Fitting a nanobody to the edge of an acylphosphatase sheet

An arginine projects from a helix of the acylphosphatase from Thermoprotei, placing a positive charge beside a strand rich in acidic residues. This helix and strand form the site for the nanobody examined here. Every structure and outcome below is computed, so effects on binding are plausible estimates that no experiment has checked.

Target sequence: MLKGCIFISEASEKHLGRVVIRVRGIVQRVGFRYWIYKHAKKRSLAGFVKSEPDGSLLIVAEGPKKDLEYLIEVSREGPPSAVVEDIEVRWEDYKGEFQEFKIAF

Starting nanobody: QVQLQESGGGLVQAGGSLRLSCAASGRGASSVAIGWFRKAPGKEREFVAAISADRIIKYYADSVKGRFAFSRDNAKNTVYLQMNSLKPEDTAVYYCVATFRGLYSYDDEDGYDYWGQGTQVTVSS

Predicted complex (target, then binder):
């Protein structure tokens, strides 16, 4: 049992990740947070999206690495009114910090 | 076939700045993702930074985050890496690298098919 739990846990952790994404451009007041929220919920990712005082968006998300890659791509696209000029991405180890995906204020 | 030419290396005092350039030429040069790796004496070659082909998505190694940044220059097929607050441990040969395969393995040197000759950056105390 202990050995099996270790293997299952290690396999699950290796498929899971965490990403921190900062999006800059015309990205606030254009429906971007809801765009991100909708896509993250569709993939059952956990985390948040937040508007920052400098005009950027901050996204922190955890879940399967393939779904996190998808979230990066939808952030690149953005909703129709957005103009995405810059995205900075940092991958981190999965922490299990979040229970759901939220729009933060 | 893509050829890469680095420039902008040199000697600088700690705390100083340098700007590295990587000019891509050849078929498909406008469609490659571009990155930087560095090799310091006595250390393994390591990832520094990478930028997507459309120049929107950027990745930085933790050791350079906040100090190094890709410029928003309009030069065709040339990317610039601004290196600020340089430290002696940034001393290395810096290699420009490129790939058509996207940045799924941005920090793995095996993800890059084209390599420049390297440019020396030396940061003195």
């Amino acid at each position: 049992m202990l050995k099996g739990c270790i293997f299952i846990s290690e396999a699950s952790e290796k498929h899971l990740g965490r990403v921190v994404i900062r999006v800059r451009g015309i990205v606030q007041r254009v429906g971007f947070r809801y765009w991100i929220y909708k896509h993250a919920k569709k993939r059952s990712l956990a985390g948040f999206v937040k508007s920052e005082p400098d005009g950027s968006l901050l996204i922190v998300a955890e879940g399967p690495k393939k779904d996190l890659e998808y979230l990066i791509e939808v952030s690149r696209e953005g909703p129709p009114s957005a103009v995405v000029e810059d995205i900075e991405v940092r991958w981190e180890d999965y922490k299990g910090e979040f229970q759901e995906f939220k729009i933060a204020f | 076939q893509v050829q890469l030419q680095e420039s902008g290396g040199g000697l600088v005092q700690a705390g100083g700045s340098l700007r590295l350039s990587c000019a891509a030429s050849g078929r498909g040069a406008s469609s490659v993702a571009i990155g930087w790796f560095r090799k310091a004496p006595g250390k393994e070659r390591e990832f520094v930074a990478a930028i997507s082909a459309d120049r929107i998505i950027k990745y930085y190694a933790d050791s350079v985050k906040g100090r190094f940044a890709f410029s928003r220059d309009n030069a065709k097929n040339t990317v610039y890496l601004q290196m600020n607050s340089l430290k002696p441990e940034d001393t290395a040969v810096y290699y420009c690298v490129a790939t058509f395969r996207g940045l799924y393995s941005y920090d793995d040197e095996d993800g890059y098919d084209y390599w420049g000759q390297g440019t020396q950056v030396t940061v003195s105390s």

Residues are numbered sequentially along each chain, without an antibody numbering scheme. In the starting model, the nanobody's CDR2 lies along the target strand, where Ile56 and Lys58 make backbone hydrogen bonds as neighbors in a β-sheet do. Its Asp54 pairs with the helix arginine, Arg76, and its CDR3 reaches the target's Trp91.

Trial 1 combines Asp54Trp, Ile56Leu and Tyr106Leu. Asp54 makes the salt bridge to Arg76, Ile56 rests against the target's Arg76, Glu85, Asp86 and Ile87, and Tyr106 lies on its Trp91. The combination is disfavored by the calculation, which finds no reliable binding arrangement. Losing the charge pair is a plausible cause, though any of the mutations could contribute.

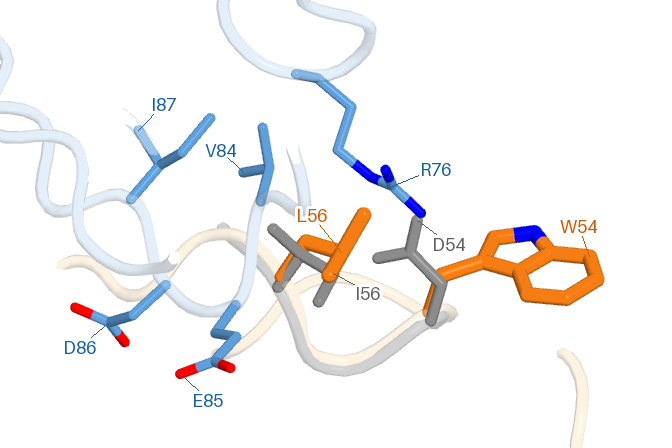
Ile56Leu and Asp54Trp, overlaid on the earlier pose near the target's Arg76 and Val84 to Ile87, with old side chains gray, new ones orange and target residues blue. The close-ups each come from a single predicted structure, whose polar contacts are dashed; the text follows the consensus of the predictions, so the two can differ.

Trial 2 returns to the starting design with Ile56Met and Tyr104Lys. Ile56 sits between the target's helix and strand, while Tyr104, in CDR3, only grazes the target's Glu69. The pair is predicted to be harmful, and the model cannot place the nanobody with confidence. Flexible methionine may brace the strand less well than β-branched isoleucine, but its effect is not separated from the lysine's.

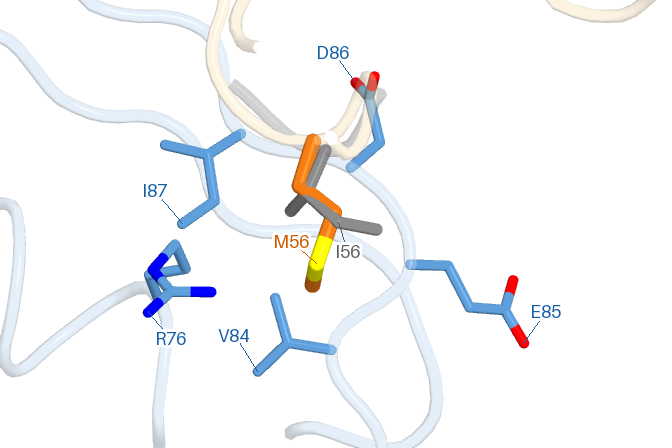
Ile56Met beside the target's Arg76 and Val84 to Ile87.

Trial 3 makes Asp54Gln and Ile56Asp, altering both of these contacts with the target's Arg76. The calculation disfavors the variant and yields no dependable complex. Glutamine lacks the charge for a salt bridge, and the new aspartate could be repelled by the target's Glu85 and Asp86.

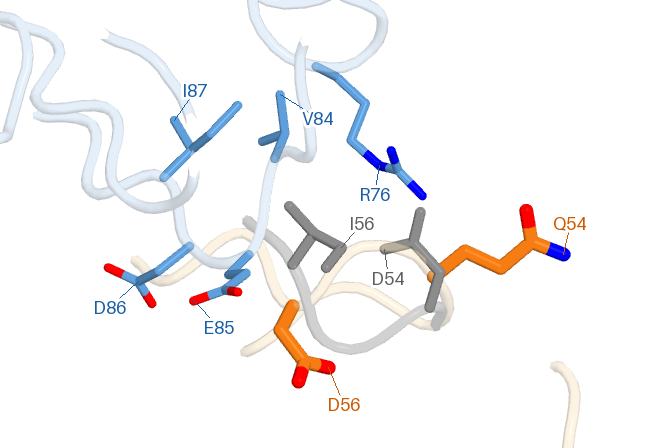
Ile56Asp and Asp54Gln, overlaid on the earlier pose near the target's Arg76, Glu85 and Asp86.

Trial 4 joins Lys58Asp to Tyr104Lys. Lys58 forms a salt bridge with the target's Asp86 and backbone bonds with its Ile87 and Val89; Tyr104 is at the margin, near Glu69. This too is predicted to be harmful, leaving the docking uncertain. Charge reversal at 58 would set one carboxylate against another, although Tyr104Lys may share the blame.

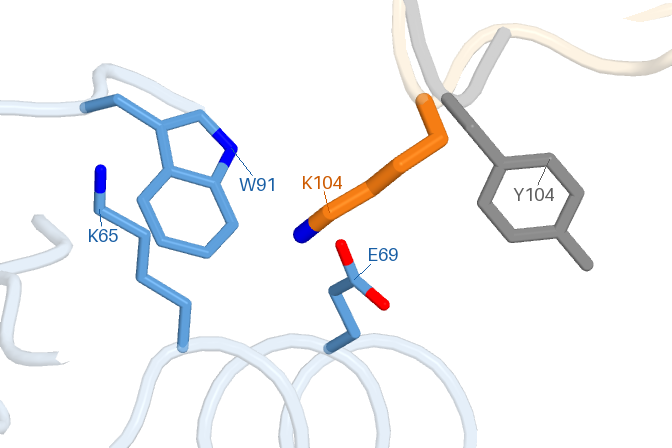
Tyr104Lys, overlaid on the earlier pose near the target's Lys65, Glu69 and Trp91.

Trial 5 changes CDR3 with Leu103Ile and Tyr106Trp. Leu103 has no persistent contact, and Tyr106 touches the target's Trp91. The calculation favors the pair, which becomes the best design so far. Ile103 now meets the target's Ile72, whereas Trp106 finds no steady partner. The nanobody's Tyr59 also reaches Ile72, its Tyr60 bonds to the backbone of Val89, and its Asp62 pairs with Arg90, while Ile56 loses its packing against Ile87. These scattered changes suggest that the whole interface settles differently.

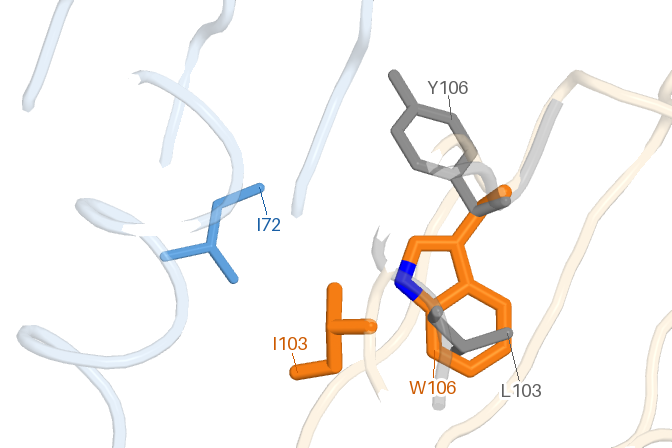
Leu103Ile and Tyr106Trp with the target's Ile72, the old binder overlaid on the new pose.

Trial 6 adds Asp54Glu and Ser105Asn to that design. Asp54 pairs with the target's Arg76, and Ser105 makes a backbone hydrogen bond to its Glu69. The result is strongly disfavored, with no trustworthy pose. Glutamate keeps the charge, so either its extra length or the asparagine in CDR3 seems to be poorly tolerated.

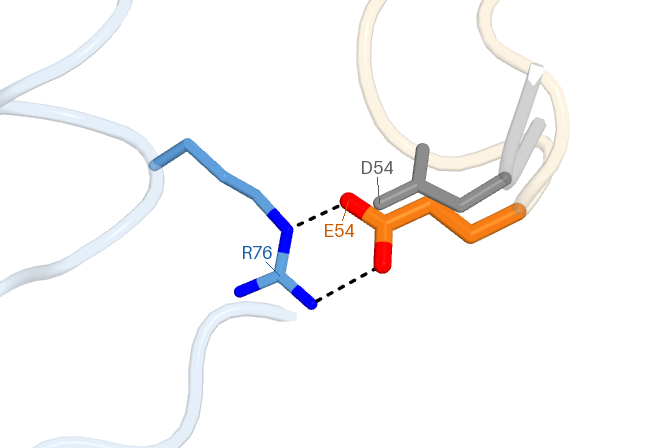
Asp54Glu beside the target's Arg76.

Trial 7 tests Asp54Val alone, replacing the carboxylate that faces the target's Arg76. It is predicted to be very harmful, and no convincing complex remains. Valine is similar in size but cannot form a salt bridge, which suggests that this pairing helps locate CDR2.

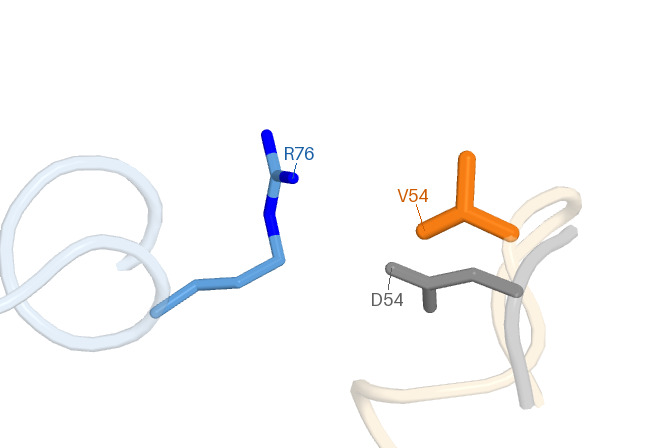
Asp54Val beside the target's Arg76.

Trial 8 pairs Ile56Leu with Ser105Arg. Ile56 lies against the target's Arg76, Glu85 and Asp86, and Ser105 bonds to its Glu69. The calculation heavily disfavors the pair and settles on no clear arrangement. Leucine branches farther from the backbone than isoleucine, and arginine is much larger than serine; either could spoil the fit.

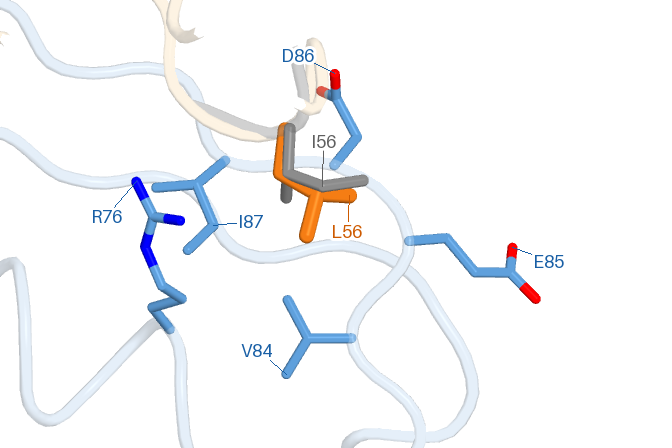
Ile56Leu beside the target's Arg76 and Val84 to Ile87.

Trial 9 makes the single mutation Trp106Val, at a residue with no steady target contact. It is predicted to be helpful and is carried forward. Val106 packs against the target's Trp91, perhaps because a compact side chain is easier to seat there than a second indole ring.

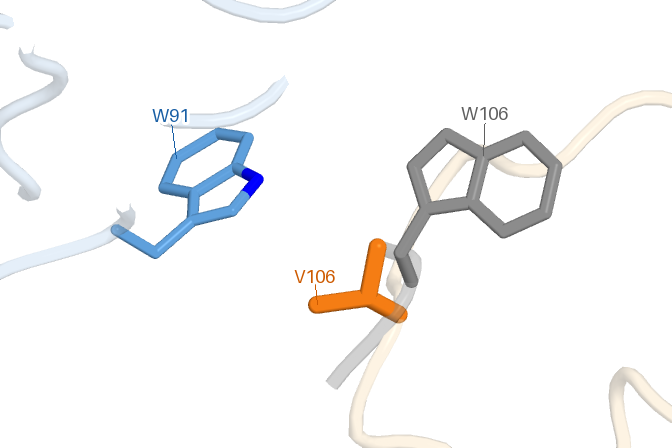
Trp106Val beside the target's Trp91.

Trial 10 introduces Ile56Tyr, where isoleucine touches the target's Arg76, Glu85 and Asp86 and bonds to the backbone of Ile87. This mutation is strongly disfavored, and the nanobody loses its well-defined placement. The ring is probably too bulky to let the strands pair closely.

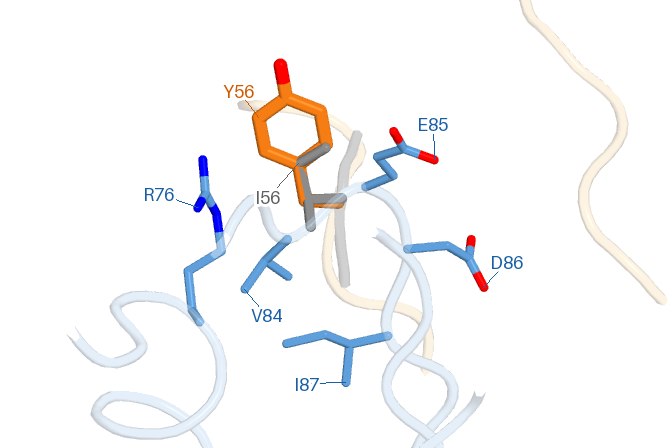
Ile56Tyr, overlaid on the earlier pose near the target's Arg76 and Val84 to Ile87.

Trial 11 combines Lys58His with Val106Trp. Lys58 pairs with the target's Asp86, and Val106 touches its Trp91. The calculation disfavors the change. His58 keeps the backbone bonds but offers Asp86 a hydrogen bond in place of a salt bridge. The nanobody's Asp62 loses Arg90, although its Tyr60 gains Glu88 and Trp106 does reach Trp91. Weaker charge pairing may matter, as may undoing trial 9.

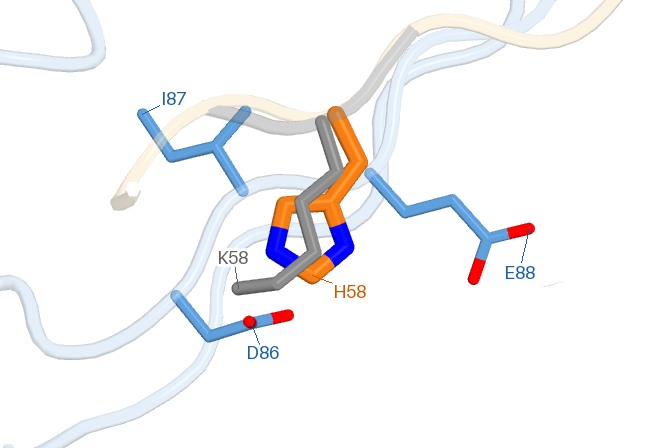
Lys58His beside the target's Asp86, Ile87 and Glu88.

Trial 12 makes Lys58Arg and Asp110Asn. Lys58 is the partner of the target's Asp86, while Asp110, in CDR3, has no lasting contact. Together they are favored and give the best design so far. Arg58 preserves the salt bridge and backbone bonds despite approaching the target's positive Arg24. The nanobody's framework Arg72 also pairs with Asp86, and its Tyr60 rests on Glu88. Asn110 makes no steady contact, but removing a negative charge could help against so acidic a site, so the credit cannot be assigned.

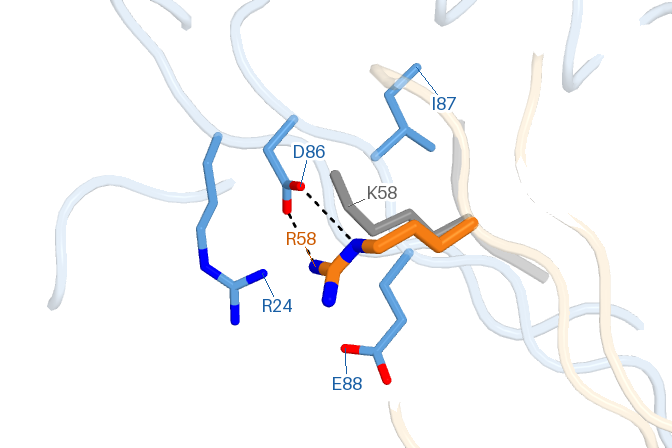
Lys58Arg among the target's Arg24, Asp86, Ile87 and Glu88.

Trial 13 applies Ile56Tyr and Tyr104Arg to the updated design. Ile56 still lies by the target's Arg76, Glu85 and Asp86, and Tyr104 now rests on its Glu73. The variant is predicted to be very harmful and has no credible pose. Ile56Tyr alone did as much in trial 10, so little can be learned about the arginine.

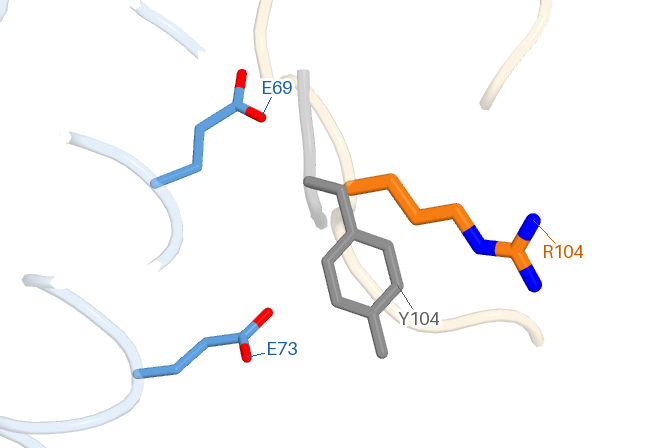
Tyr104Arg, overlaid on the earlier pose near the target's Glu69 and Glu73.

Trial 14 makes Ile57Met, Tyr59Phe and Val106Phe. Ile57 contacts the target's Ile72, Arg76 and Ile87, Tyr59 its Ile72 and Val89, and Val106 its Trp91. The set is strongly disfavored by the calculation, and the docking becomes uncertain. All the new side chains are hydrophobic, so shape, or the lost tyrosine hydroxyl, presumably matters too.

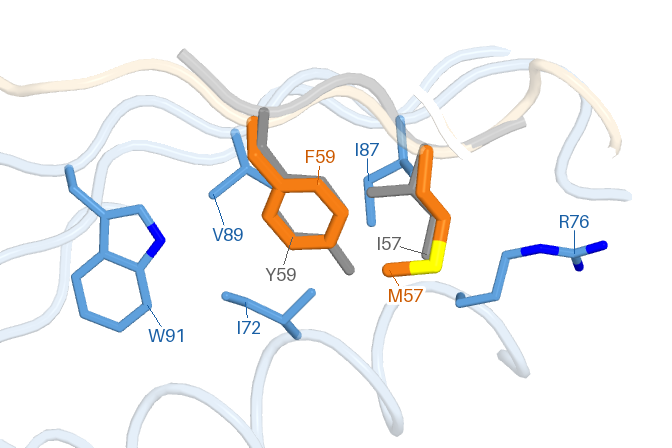
Ile57Met and Tyr59Phe near the target's Ile72, Arg76, Ile87, Val89 and Trp91.

Trial 15 alters CDR3 with Arg101Lys, Ser105Gly and Gly111Lys. Of the old residues, only Ser105 has a steady contact, a hydrogen bond to the target's Glu69. The combination is predicted to be helpful, and all three mutations are kept. Gly105 bonds to Glu69 through its backbone, while neither lysine engages the target. Ile103 gains packing against the target's Ile72 and Glu73, and Tyr104 against Glu69, as Val106 leaves Trp91. Glycine may let the loop settle onto the helix, and the added positive charge may help from a distance.

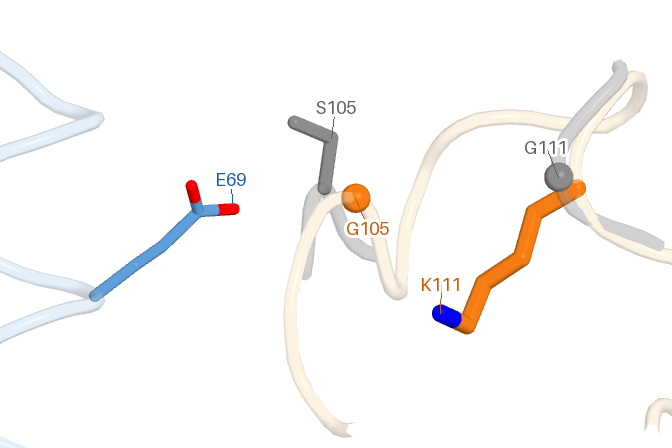
Ser105Gly and Gly111Lys, shown with the target's Glu69.

Trial 16 restores earlier residues with Arg58Lys and Ile103Leu. Arg58 pairs with the target's Asp86, and Ile103 lies on its Ile72 and Glu73. The calculation strongly disfavors the reversal. Lys58 retains the salt bridge and backbone bonds, but Leu103 loses hold of the helix and the nanobody's Arg72 parts from Asp86. Either loss could underlie the decline.

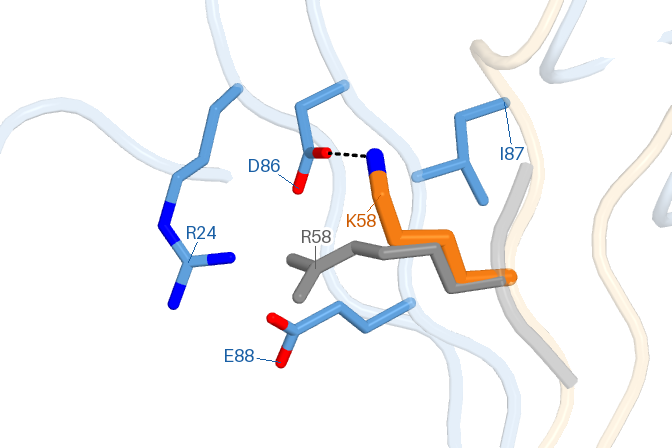
Arg58Lys among the target's Arg24, Asp86, Ile87 and Glu88.

Trial 17 tests Ile56Tyr on the best design so far, where Ile56 keeps its place against the target's Arg76, Glu85 and Asp86. Once more it is predicted to be very harmful, with no reliable complex. The intervening mutations apparently make no room for the ring.

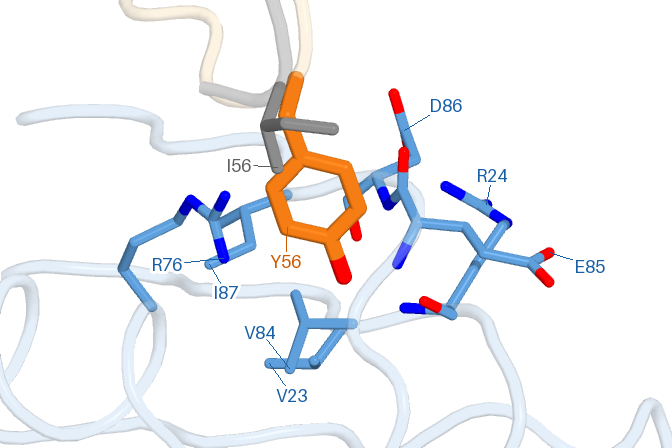
Ile56Tyr, overlaid on the earlier pose near the target's Arg24, Arg76 and Val84 to Ile87.

Trial 18 combines Tyr59His and Tyr104Trp. Tyr59 covers the target's Ile72 and Val89, while Tyr104 lies against its Glu69 and Glu73 and hydrogen bonds to the latter. The pair is heavily disfavored, leaving the nanobody without a definite position. Histidine is a more polar cover for a hydrophobic patch, and tryptophan lacks tyrosine's hydroxyl; either may be responsible.

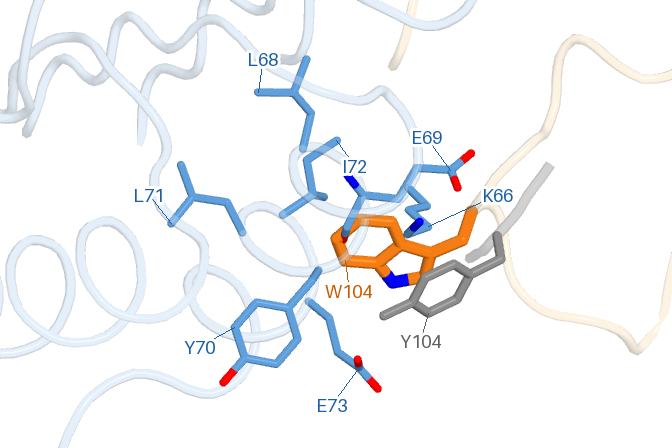
Tyr104Trp, overlaid on the earlier pose along the target's helix around Glu69, Ile72 and Glu73.

Trial 19 makes Asp54Gln alone, at the salt bridge to the target's Arg76. The mutation is predicted to be very harmful, and no confident arrangement emerges. Read with the valine and glutamate variants, this suggests a need for negative charge, possibly on a short side chain.

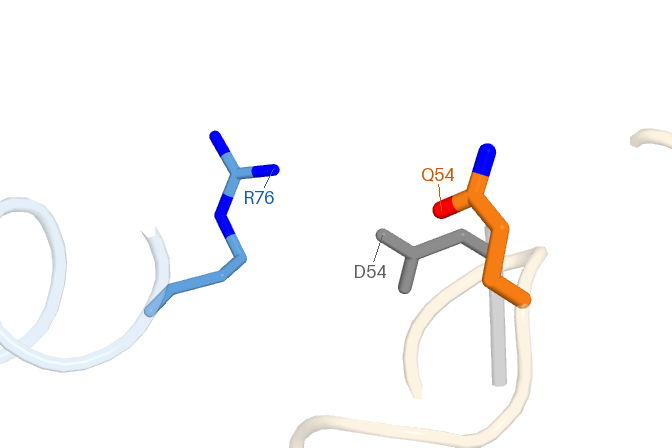
Asp54Gln beside the target's Arg76.

The best design overall is that of trial 15, carrying Lys58Arg, Arg101Lys, Leu103Ile, Ser105Gly, Tyr106Val, Asp110Asn and Gly111Lys. The calculation favors it greatly over the start and models its interface with confidence.

Final nanobody: QVQLQESGGGLVQAGGSLRLSCAASGRGASSVAIGWFRKAPGKEREFVAAISADRIIRYYADSVKGRFAFSRDNAKNTVYLQMNSLKPEDTAVYYCVATFKGIYGVDDENKYDYWGQGTQVTVSS

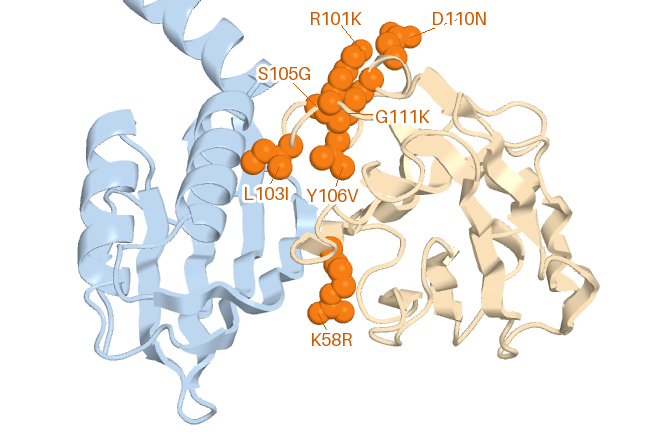
The final complex, with the target pale blue, the nanobody pale orange and side chains that differ from the start as orange spheres.

For this target, the predictions favor a binder that extends the sheet, with positions 56, 58, 60 and 62 bonding to the target backbone at Ile87, Val89 and Trp91. They favor aspartate at 54 opposite the target's Arg76, a compact isoleucine at 56, and a positive residue at 58 opposite Asp86, with arginine in the best design. The binder's Ile57, Tyr59 and Ile103 cover the hydrophobic surface around the target's Ile72, while Tyr104 and a small residue at 105 meet Glu73 and Glu69. Valine is preferred to tryptophan at 106, though its contact does not survive in the final model.

The clearest things to avoid, by these predictions, are a neutral residue at 54 and a bulky ring at 56. Removing the positive charge at 58 or replacing the side chains at 57, 59 and 104 also looks unpromising, but that evidence comes only from combined mutations.